Target, a Roadblock/LAMTOR2 domain-containing protein from unclassified Chloroflexota: MKEVQRIIRELGASEGFSTVVLTDASGLPMATSEDFEAAQALAAIVAEVLRVAQRAGERLDMTDLTEIMLLSQDAQRGVLYRQFQAGERHLVLAMVIQPNHAYWQATSQIIQQIQQLLWK

Starting nanobody, numbered sequentially along the chain: EVQLVESGGGLVQPGGSLRLSCAASGGTDDIYSMGWFRQAPGKEREFVAAILWDVGLTAYADSVKGRFTISADNSKNTAYLQMNSLKPEDTAVYYCAKMSLDSKDDWGQGTLVTVSS

This is the structural model for those sequences.
């Protein structure tokens, strides 16, 4: 438990990230960065984001959608939702990112760390 | 396994208050957070509030912010929802939910809250 919380806080403090929350598919949190107000906002809409993405994927014949990116009009702020399986849980990593920073590898490494920690 | 037992629902007049409780019992899994969702007749289930055990993060839907307060007693594995200034629009079945490693039995059975004069 404390290890997952620490990992999420460190990601939120990393360059190119500001708010990070780890939830289940309904948006109930497991761990969060220190910006609680923004983390609350991200968590509150997780289920809706996933539902819209699922419907879009079905219509577009896109299976296994794992990432949903929301970009502001000026493209200076992104919100990224990455869903993944860890043990028996379907988890969602929700983040505020700077889209021009490299985020994919750092995020994937964090997901792998969480998967290893929650391995049954 | 963890089982969720809800209580505290009922009939109340507009402007009144109710306190919901959700006790988690029977399991050995760590619970990371608990929350409340609600479903009015003919509507989809909607998020109400959540609390993260370790850091005490609280989250609220905009429609209840300032009126509802979620809290927890970690020694009892219990979450509470204090509902003040209740409106007829708050009428719904309120479901407790948990987030733990085990995804079984994540939901309570629901407790009815009716706000009517």
């Amino acid at each position: 438990m404390k290890e997952v919380q620490r990992i999420i806080r460190e990601l939120g403090a990393s360059e190119g990230f500001s708010t990070v929350v780890l939830t289940d598919a309904s948006g109930l949190p497991m761990a969060t960065s220190e910006d609680f107000e923004a983390a609350q906002a991200l968590a509150a809409i997780v289920a809706e984001v996933l539902r819209v993405a699922q419907r879009a994927g079905e219509r577009l014949d896109m299976t296994d959608l794992t990432e949903i990116m929301l970009l502001s009009q000026d493209a200076q702020r992104g919100v990224l939702y990455r869903q993944f399986q860890a043990g028996e849980r379907h988890l969602v990593l929700a983040m505020v990112i700077q889209p021009n920073h490299a985020y994919w590898q750092a995020t994937s490494q964090i997901i792998q760390q969480i998967q290893q920690l929650l391995w049954k | 396994e963890v089982q969720l037992v809800e209580s505290g629902g009922g009939l109340v007049q507009p402007g009144g208050s109710l306190r919901l409780s959700c006790a988690a019992s029977g399991g050995t899994d760590d619970i990371y957070s608990m929350g409340w969702f609600r479903q009015a007749p003919g509507k989809e289930r909607e998020f109400v509030a959540a609390i993260l055990w370790d850091v005490g993060l609280t989250a609220y839907a905009d429609s209840v912010k300032g009126r509802f307060t979620i809290s927890a007693d970690n020694s009892k594995n219990t979450a509470y929802l204090q509902m003040n200034s209740l409106k007829p629009e708050d009428t719904a079945v309120y479901y407790c939910a948990k987030m733990s490693l085990d995804s079984k039995d994540d939901w309570g059975q629901g407790t009815l809250v009716t706000v009517s004069s």

All structures and outcomes here are computed rather than measured, so real binding may differ.

## Candidate 1: Leu101→Phe

Replacing Leu101 in the binder's CDR3 with phenylalanine makes predicted binding much weaker. Like the leucine, the ring rests against target Leu118, and the new residue adds contacts with target Lys120 and, through a backbone hydrogen bond, Arg89. However, binder Asp54, Val55 and Ser103 lose their contacts, which suggests that fitting the ring disturbs the wider interface. The starting design remains the current lead.

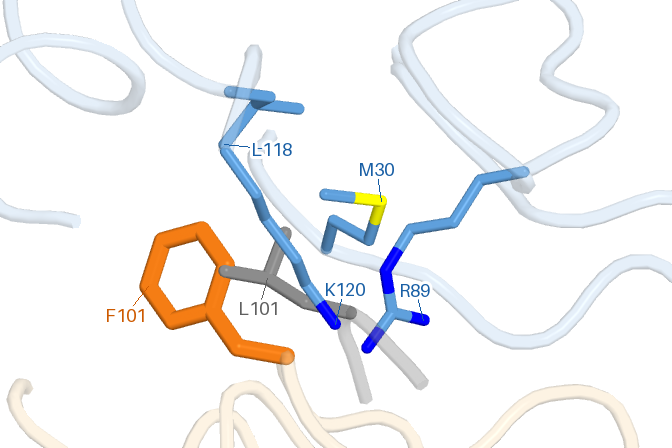
Leu101→Phe near target Arg89, Leu118 and Lys120, with the old side chain gray, the new one orange and target residues blue. The close-ups each come from a single predicted structure, whose polar contacts are dashed; a bond that most other predictions lack is treated as absent in the text.

## Candidate 2: Ser33→Asn

Ser33→Asn, in CDR1, brings a large predicted loss. The serine sits against target Pro29 and hydrogen-bonds to its backbone, whereas the variant cannot be placed reliably on the target. Asparagine can also form hydrogen bonds, but its longer side chain may not suit so close an approach.

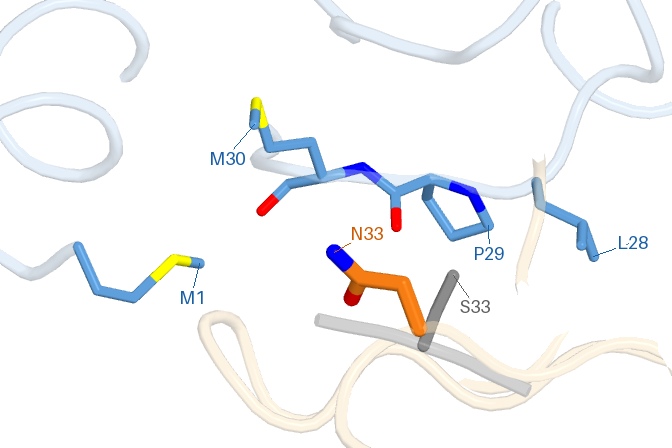
Ser33→Asn laid onto the earlier design's pose, near target Leu28, Pro29 and Met30.

## Candidate 3: Ser100→Arg

For Ser100→Arg in CDR3, the predicted effect is strongly negative. The backbone hydrogen bond to target Arg89 survives, but the nanobody shifts. It gains contacts with target Val4, Leu28 and Gln40, while binder Tyr32 leaves target Met1 and Met30, and binder Ser33 stops packing against Pro29. Arginine's bulk, and perhaps its positive charge near Arg89, may force the move.

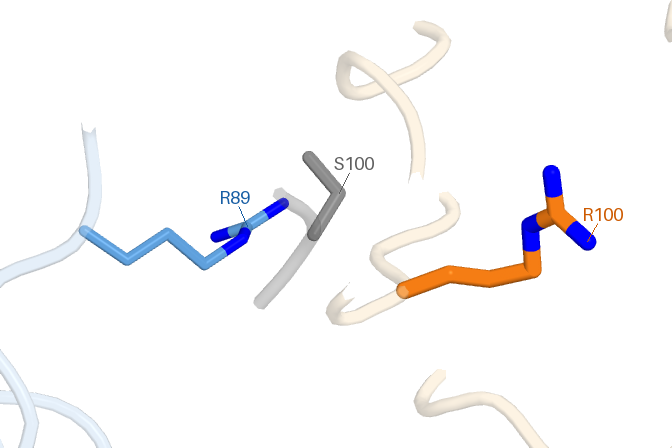
Ser100→Arg beside target Arg89.

## Candidate 4: Met99→Lys

With Met99→Lys in CDR3, predicted affinity is far lower. The methionine lies against target Asp24, Leu28 and Met30, and the lysine variant has no dependable binding pose. Although Asp24 offers an opposite charge, the other two neighbours are hydrophobic, and burying a charged group among them is probably costly.

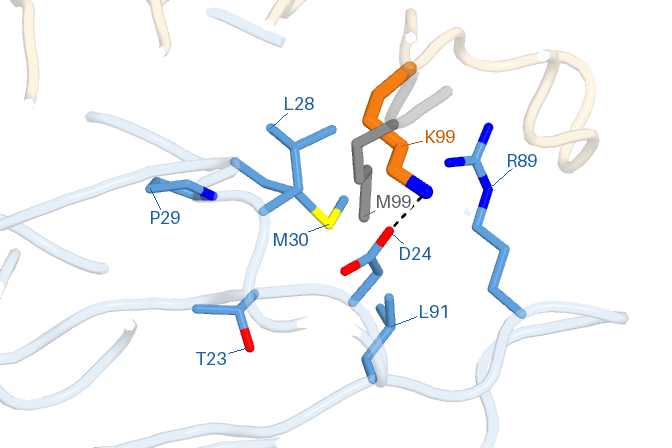
Met99→Lys among target Asp24, Leu28 and Met30.

## Candidate 5: Ser100→Tyr

Tyrosine in place of binder Ser100 is predicted to be damaging, though less so than arginine. Again the backbone bond to target Arg89 holds while the nanobody moves, and binder Tyr32 and Ser33 lose the same packing despite new contacts elsewhere. Since tyrosine is neutral, size looks like the shared problem.

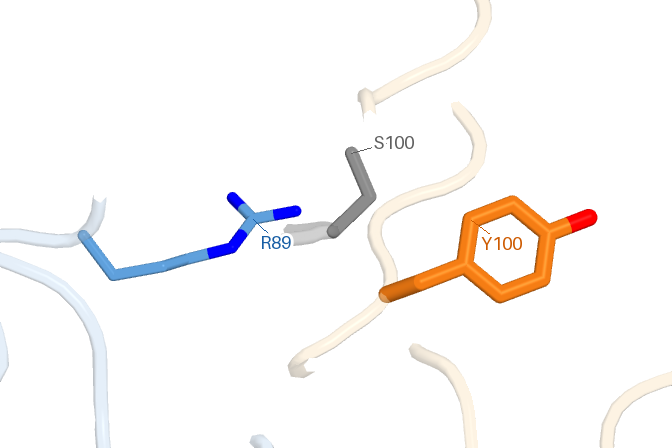
Ser100→Tyr beside target Arg89.

## Candidate 6: Ser33→Ala

Predicted binding is much weaker when binder Ser33 becomes alanine, and no convincing pose emerges. Alanine is smaller than serine, so crowding is an unlikely cause. The replacement removes the hydroxyl, pointing to the hydrogen bond with the backbone of target Pro29 as an important anchor.

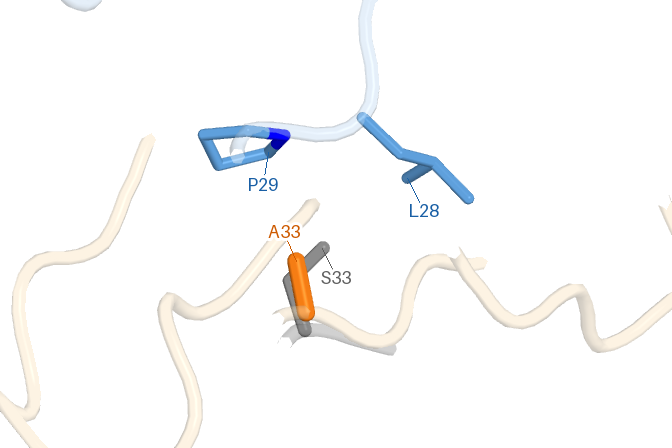
Ser33→Ala laid onto the earlier design's pose, near target Leu28 and Pro29.

## Candidate 7: Leu52→Phe

The CDR2 replacement Leu52→Phe has a strongly negative predicted effect. Leucine fits along the target stretch from Pro29 to Thr32, but with phenylalanine the binder's placement becomes uncertain. Both are hydrophobic, so the larger, rigid ring probably has an unsuitable shape for this surface.

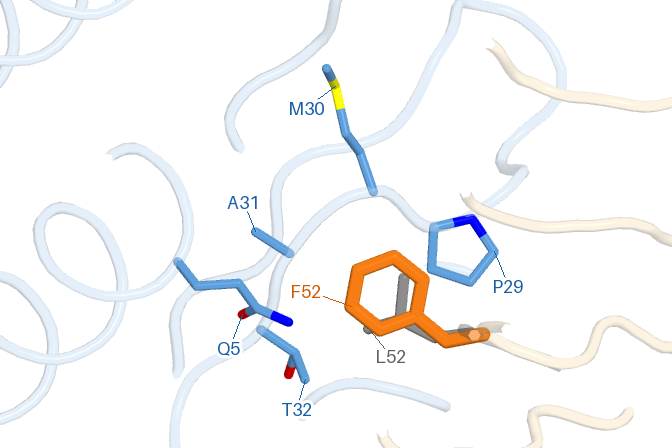
Leu52→Phe alongside target Pro29, Met30, Ala31 and Thr32.

## Candidate 8: Val55→Glu

Val55→Glu, also in CDR2, gives a predicted gain. Valine lies against target Phe36, while glutamate instead hydrogen-bonds to target Gln5 and forms a salt bridge with Arg9. Binder Ala59 picks up contact with Phe36 and binder Trp107 meets target Ser26, although binder Leu52 loses some packing. A longer, acidic side chain plausibly suits these polar neighbours better. This candidate becomes the current lead.

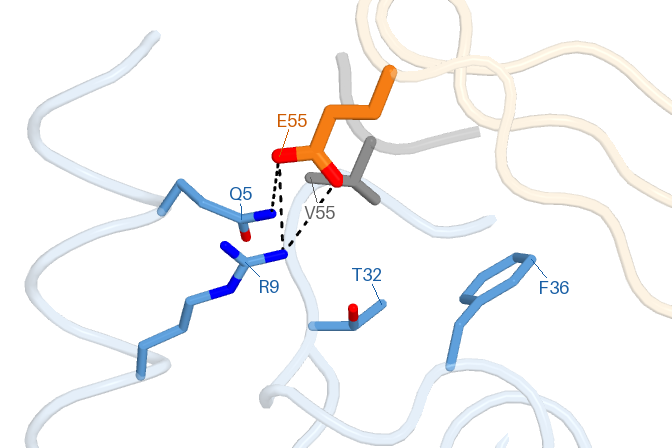
Val55→Glu with target Gln5, Arg9 and Phe36.

## Candidate 9: Ser103→Ala

Ser103→Ala in CDR3 is predicted to be tolerated, with essentially no change. Either side chain rests against target Arg89, so this serine's hydroxyl appears to add little. The current lead keeps serine.

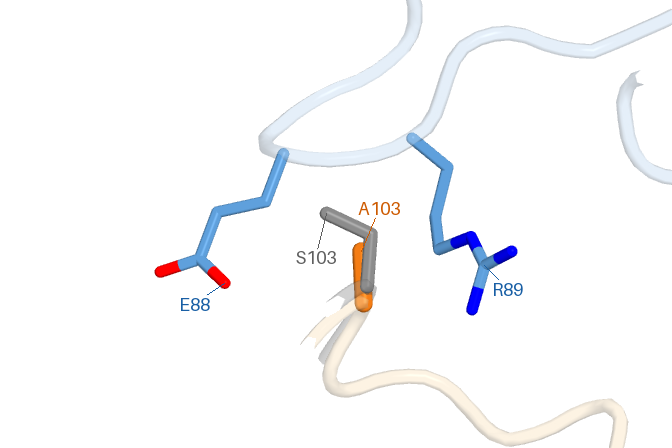
Ser103→Ala near target Glu88 and Arg89.

## Candidate 10: Met99→Ile

Predicted affinity is higher with isoleucine replacing binder Met99. It touches the same target residues, Asp24, Leu28 and Met30, and its stiffer, branched shape may seat the loop better while remaining hydrophobic.

Elsewhere, binder Asp29 forms a salt bridge with target Lys120, binder Ile31 and Tyr32 engage target Lys2, and binder Asp102 no longer sits close to the like charge of target Glu88. These changes may outweigh the packing lost on target Met1 and Pro29. Ile99 joins Glu55 in the current lead.

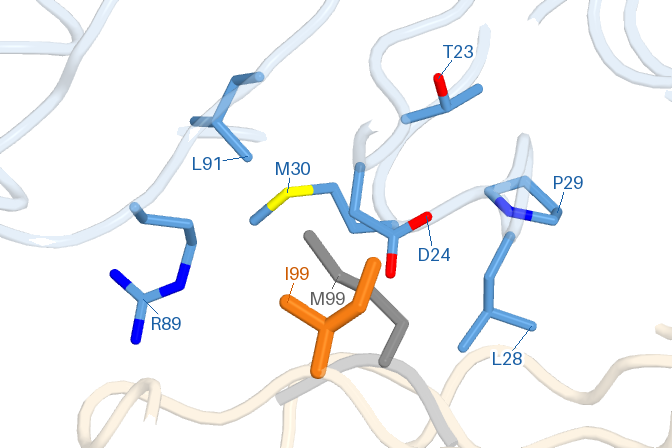
Met99→Ile among target Asp24, Leu28 and Met30.

## Candidate 11: Asp54→Gln

Changing Asp54 in CDR2 to glutamine lowers predicted affinity. In the current lead, the aspartate lies against target Lys2 and forms a salt bridge with it, whereas neutral glutamine only grazes Met1 and Lys2. Binder Ile31 and Tyr32 also lose Lys2, and the salt bridge from binder Asp29 to target Lys120 disappears. The negative charge seems to help hold the target's N-terminus against the binder.

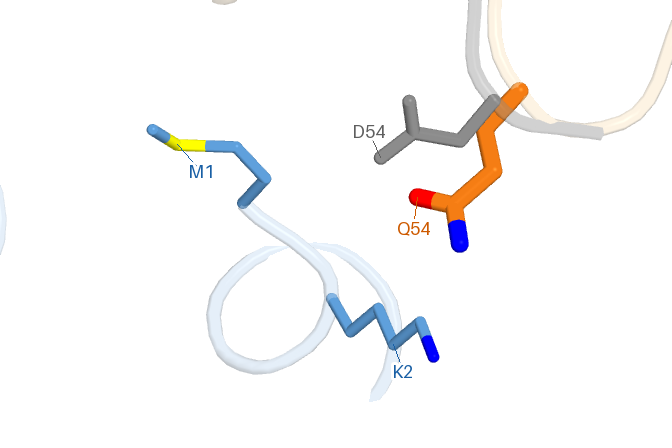
Asp54→Gln near target Met1 and Lys2.

## Candidate 12: Ser100→Arg

Ser100→Arg, now in a binder carrying Glu55 and Ile99, again produces a large predicted loss. The serine version keeps its backbone bond to target Arg89, but this time the arginine version yields no trustworthy pose. The replacements carried forward do not appear to make room for a large residue here.

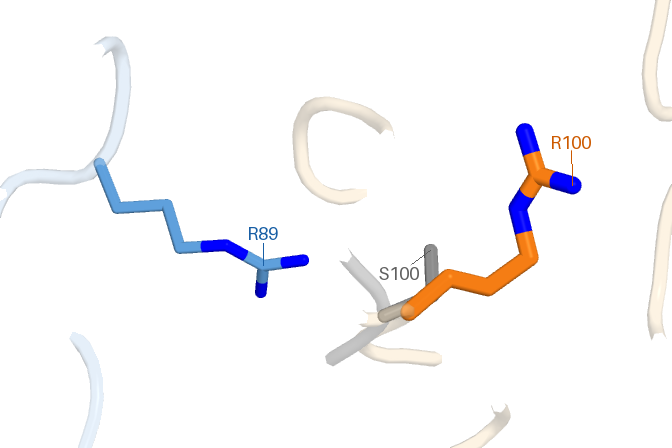
Ser100→Arg next to target Arg89.

## Candidate 13: Ala50→Val

In CDR2, Ala50→Val is predicted to be advantageous. Alanine touches only target Pro29, while valine also reaches Leu28 and Phe36. The added methyl groups likely fill spare space between these hydrophobic residues, outweighing the loss of the hydrogen bond from binder Glu55 to target Gln5. The current lead now carries Val50, Glu55 and Ile99.

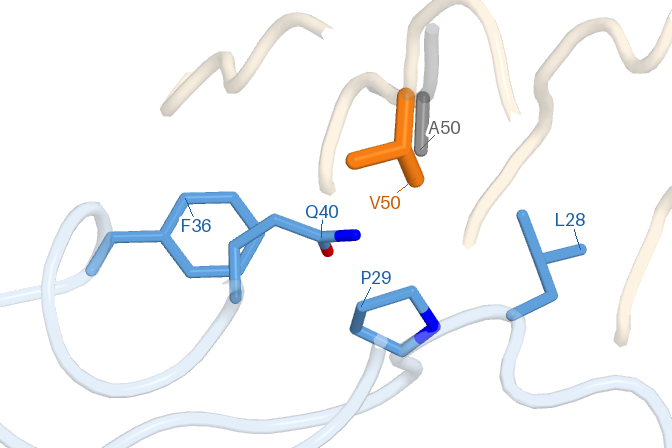
Ala50→Val among target Leu28, Pro29 and Phe36.

## Candidate 14: Ser33→Arg

Arginine at binder position 33, in place of serine, leaves predicted binding far weaker. Serine bonds to the backbone of target Pro29, whereas the variant has no well-defined placement. Taken with asparagine and alanine, this suggests that the position needs both small size and a hydroxyl.

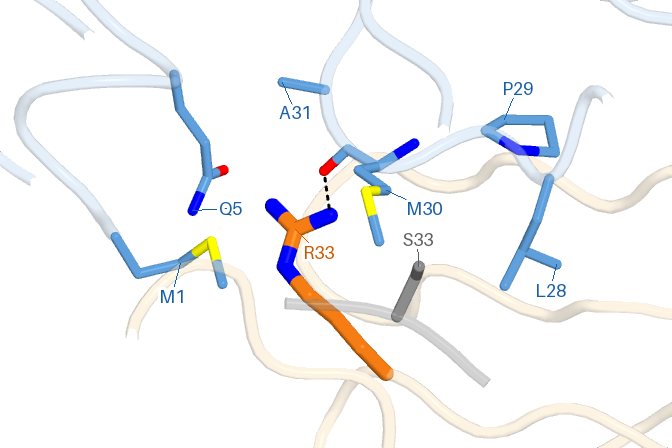
Ser33→Arg near target Leu28, Pro29 and Met30.

## Candidate 15: Glu55→Ile

The binder replacement Glu55→Ile is predicted to be very damaging. In the current lead, glutamate lies against target Gln5, while isoleucine scarcely reaches Gln5 or Arg9. That small contact change does not fully explain the size of the loss. Still, glutamate fares better than both valine and isoleucine, consistent with a preference for a polar, acidic side chain.

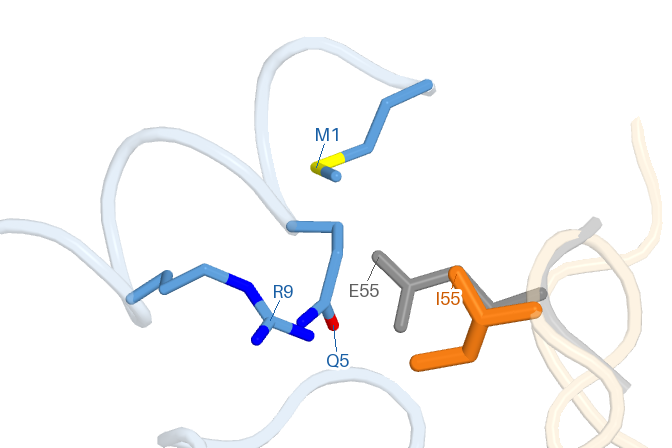
Glu55→Ile near target Gln5 and Arg9.

## Candidate 16: Ser103→Gly

Predicted affinity is about the same after Ser103→Gly in the binder. Serine by now only brushes target Arg89, as does glycine. Together with the alanine result, this implies that the side chain contributes little, and the current lead stays as it is.

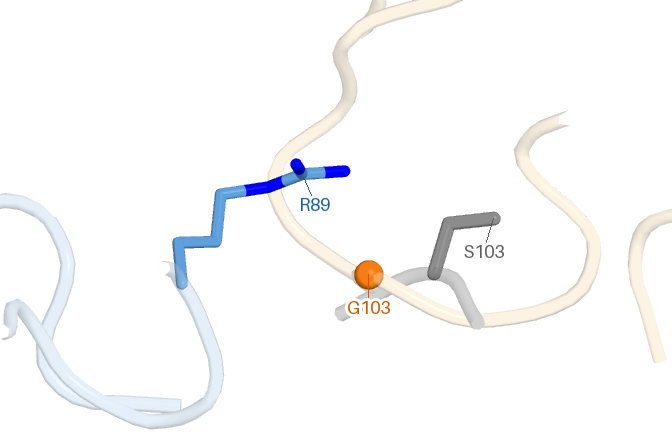
Ser103→Gly beside target Arg89.

## Candidate 17: Ile99→Trp

A large predicted loss follows from Ile99→Trp in CDR3. Isoleucine nestles against target Asp24, Leu28 and Met30, but the tryptophan variant cannot be positioned with confidence. Its double ring is probably too big for a site that accepts methionine and favors isoleucine.

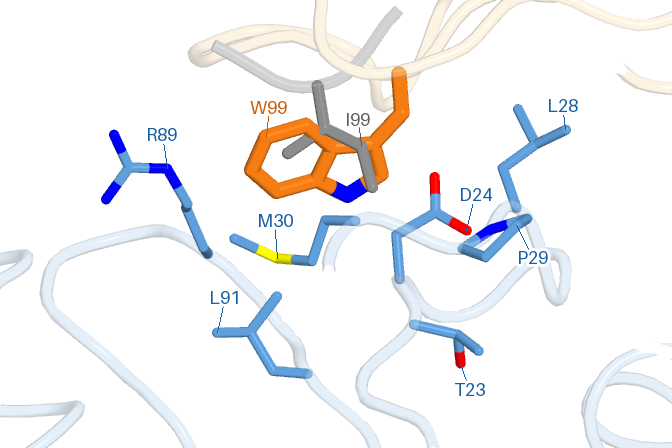
Ile99→Trp among target Asp24, Leu28 and Met30.

## Candidate 18: Tyr32→Thr

For Tyr32→Thr in CDR1, predicted binding is much weaker. Tyrosine spans target Lys2, Val4, Met30 and Leu118, while threonine reaches only Met1. Binder Leu52 also loses target Met30, and binder Leu101 trades Leu118 for Met1. Binder Glu55 regains its hydrogen bond to Gln5, but this apparently cannot make up for the ring's broad packing.

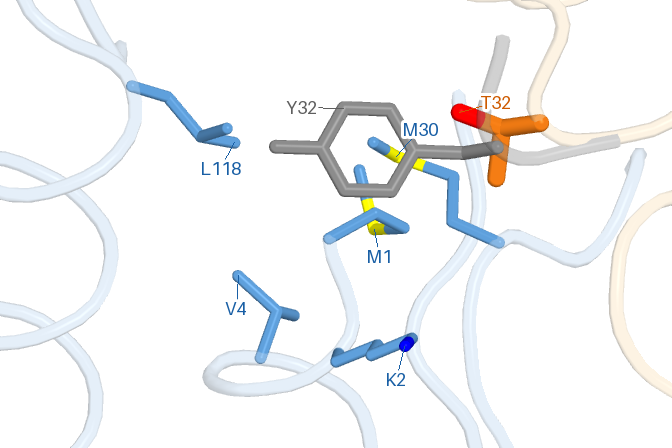
Tyr32→Thr with target Met1, Lys2, Val4, Met30 and Leu118.

## The final design

The best design is candidate 13, which combines Ala50→Val, Val55→Glu and Met99→Ile. It shows a large predicted gain over the start, and its interface is modelled with confidence.

Final sequence: EVQLVESGGGLVQPGGSLRLSCAASGGTDDIYSMGWFRQAPGKEREFVAVILWDEGLTAYADSVKGRFTISADNSKNTAYLQMNSLKPEDTAVYYCAKISLDSKDDWGQGTLVTVSS

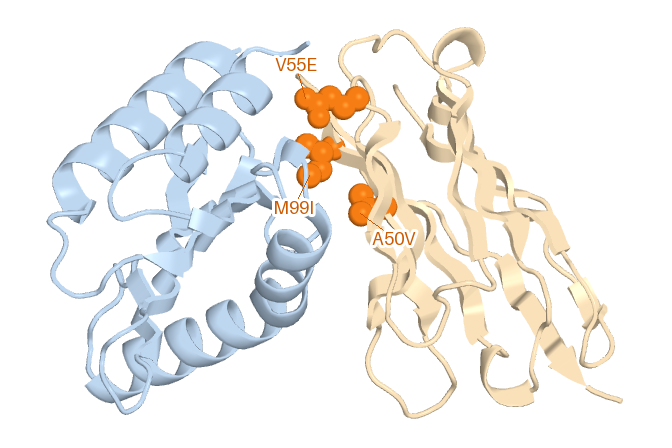
The whole final complex, with the target pale blue, the binder pale orange and the side chains that differ from the start as orange spheres.

## What the target wants from a binder

The predictions favor closely fitting aliphatic side chains around target Leu28, Pro29, Met30 and Phe36: valine at binder position 50, leucine at 52 and isoleucine at 99. Aromatic rings at 52 or 99, and lysine at 99, are best avoided. A ring is favored at binder Tyr32, which covers target Val4, Met30 and Leu118, while leucine is preferred to phenylalanine at 101.

Among polar contacts, the predictions favor keeping binder Ser33 for its bond to the backbone of target Pro29, and a small residue at 100, whose backbone bonds to target Arg89. Acidic residues are preferred at binder positions 54 and 55, facing target Lys2 and Gln5, over glutamine at 54 or a branched hydrophobic residue at 55. Position 103 accepts serine, alanine or glycine.

The final model also has binder Phe37 against target Ser26 and Leu28, and salt bridges from binder Glu44, Lys65 and Asp106 to target Arg51, Glu37 and Arg89, respectively, though no candidate tests these positions. Overall, the predictions favor modest refinements of shape and charge over added bulk that displaces existing contacts.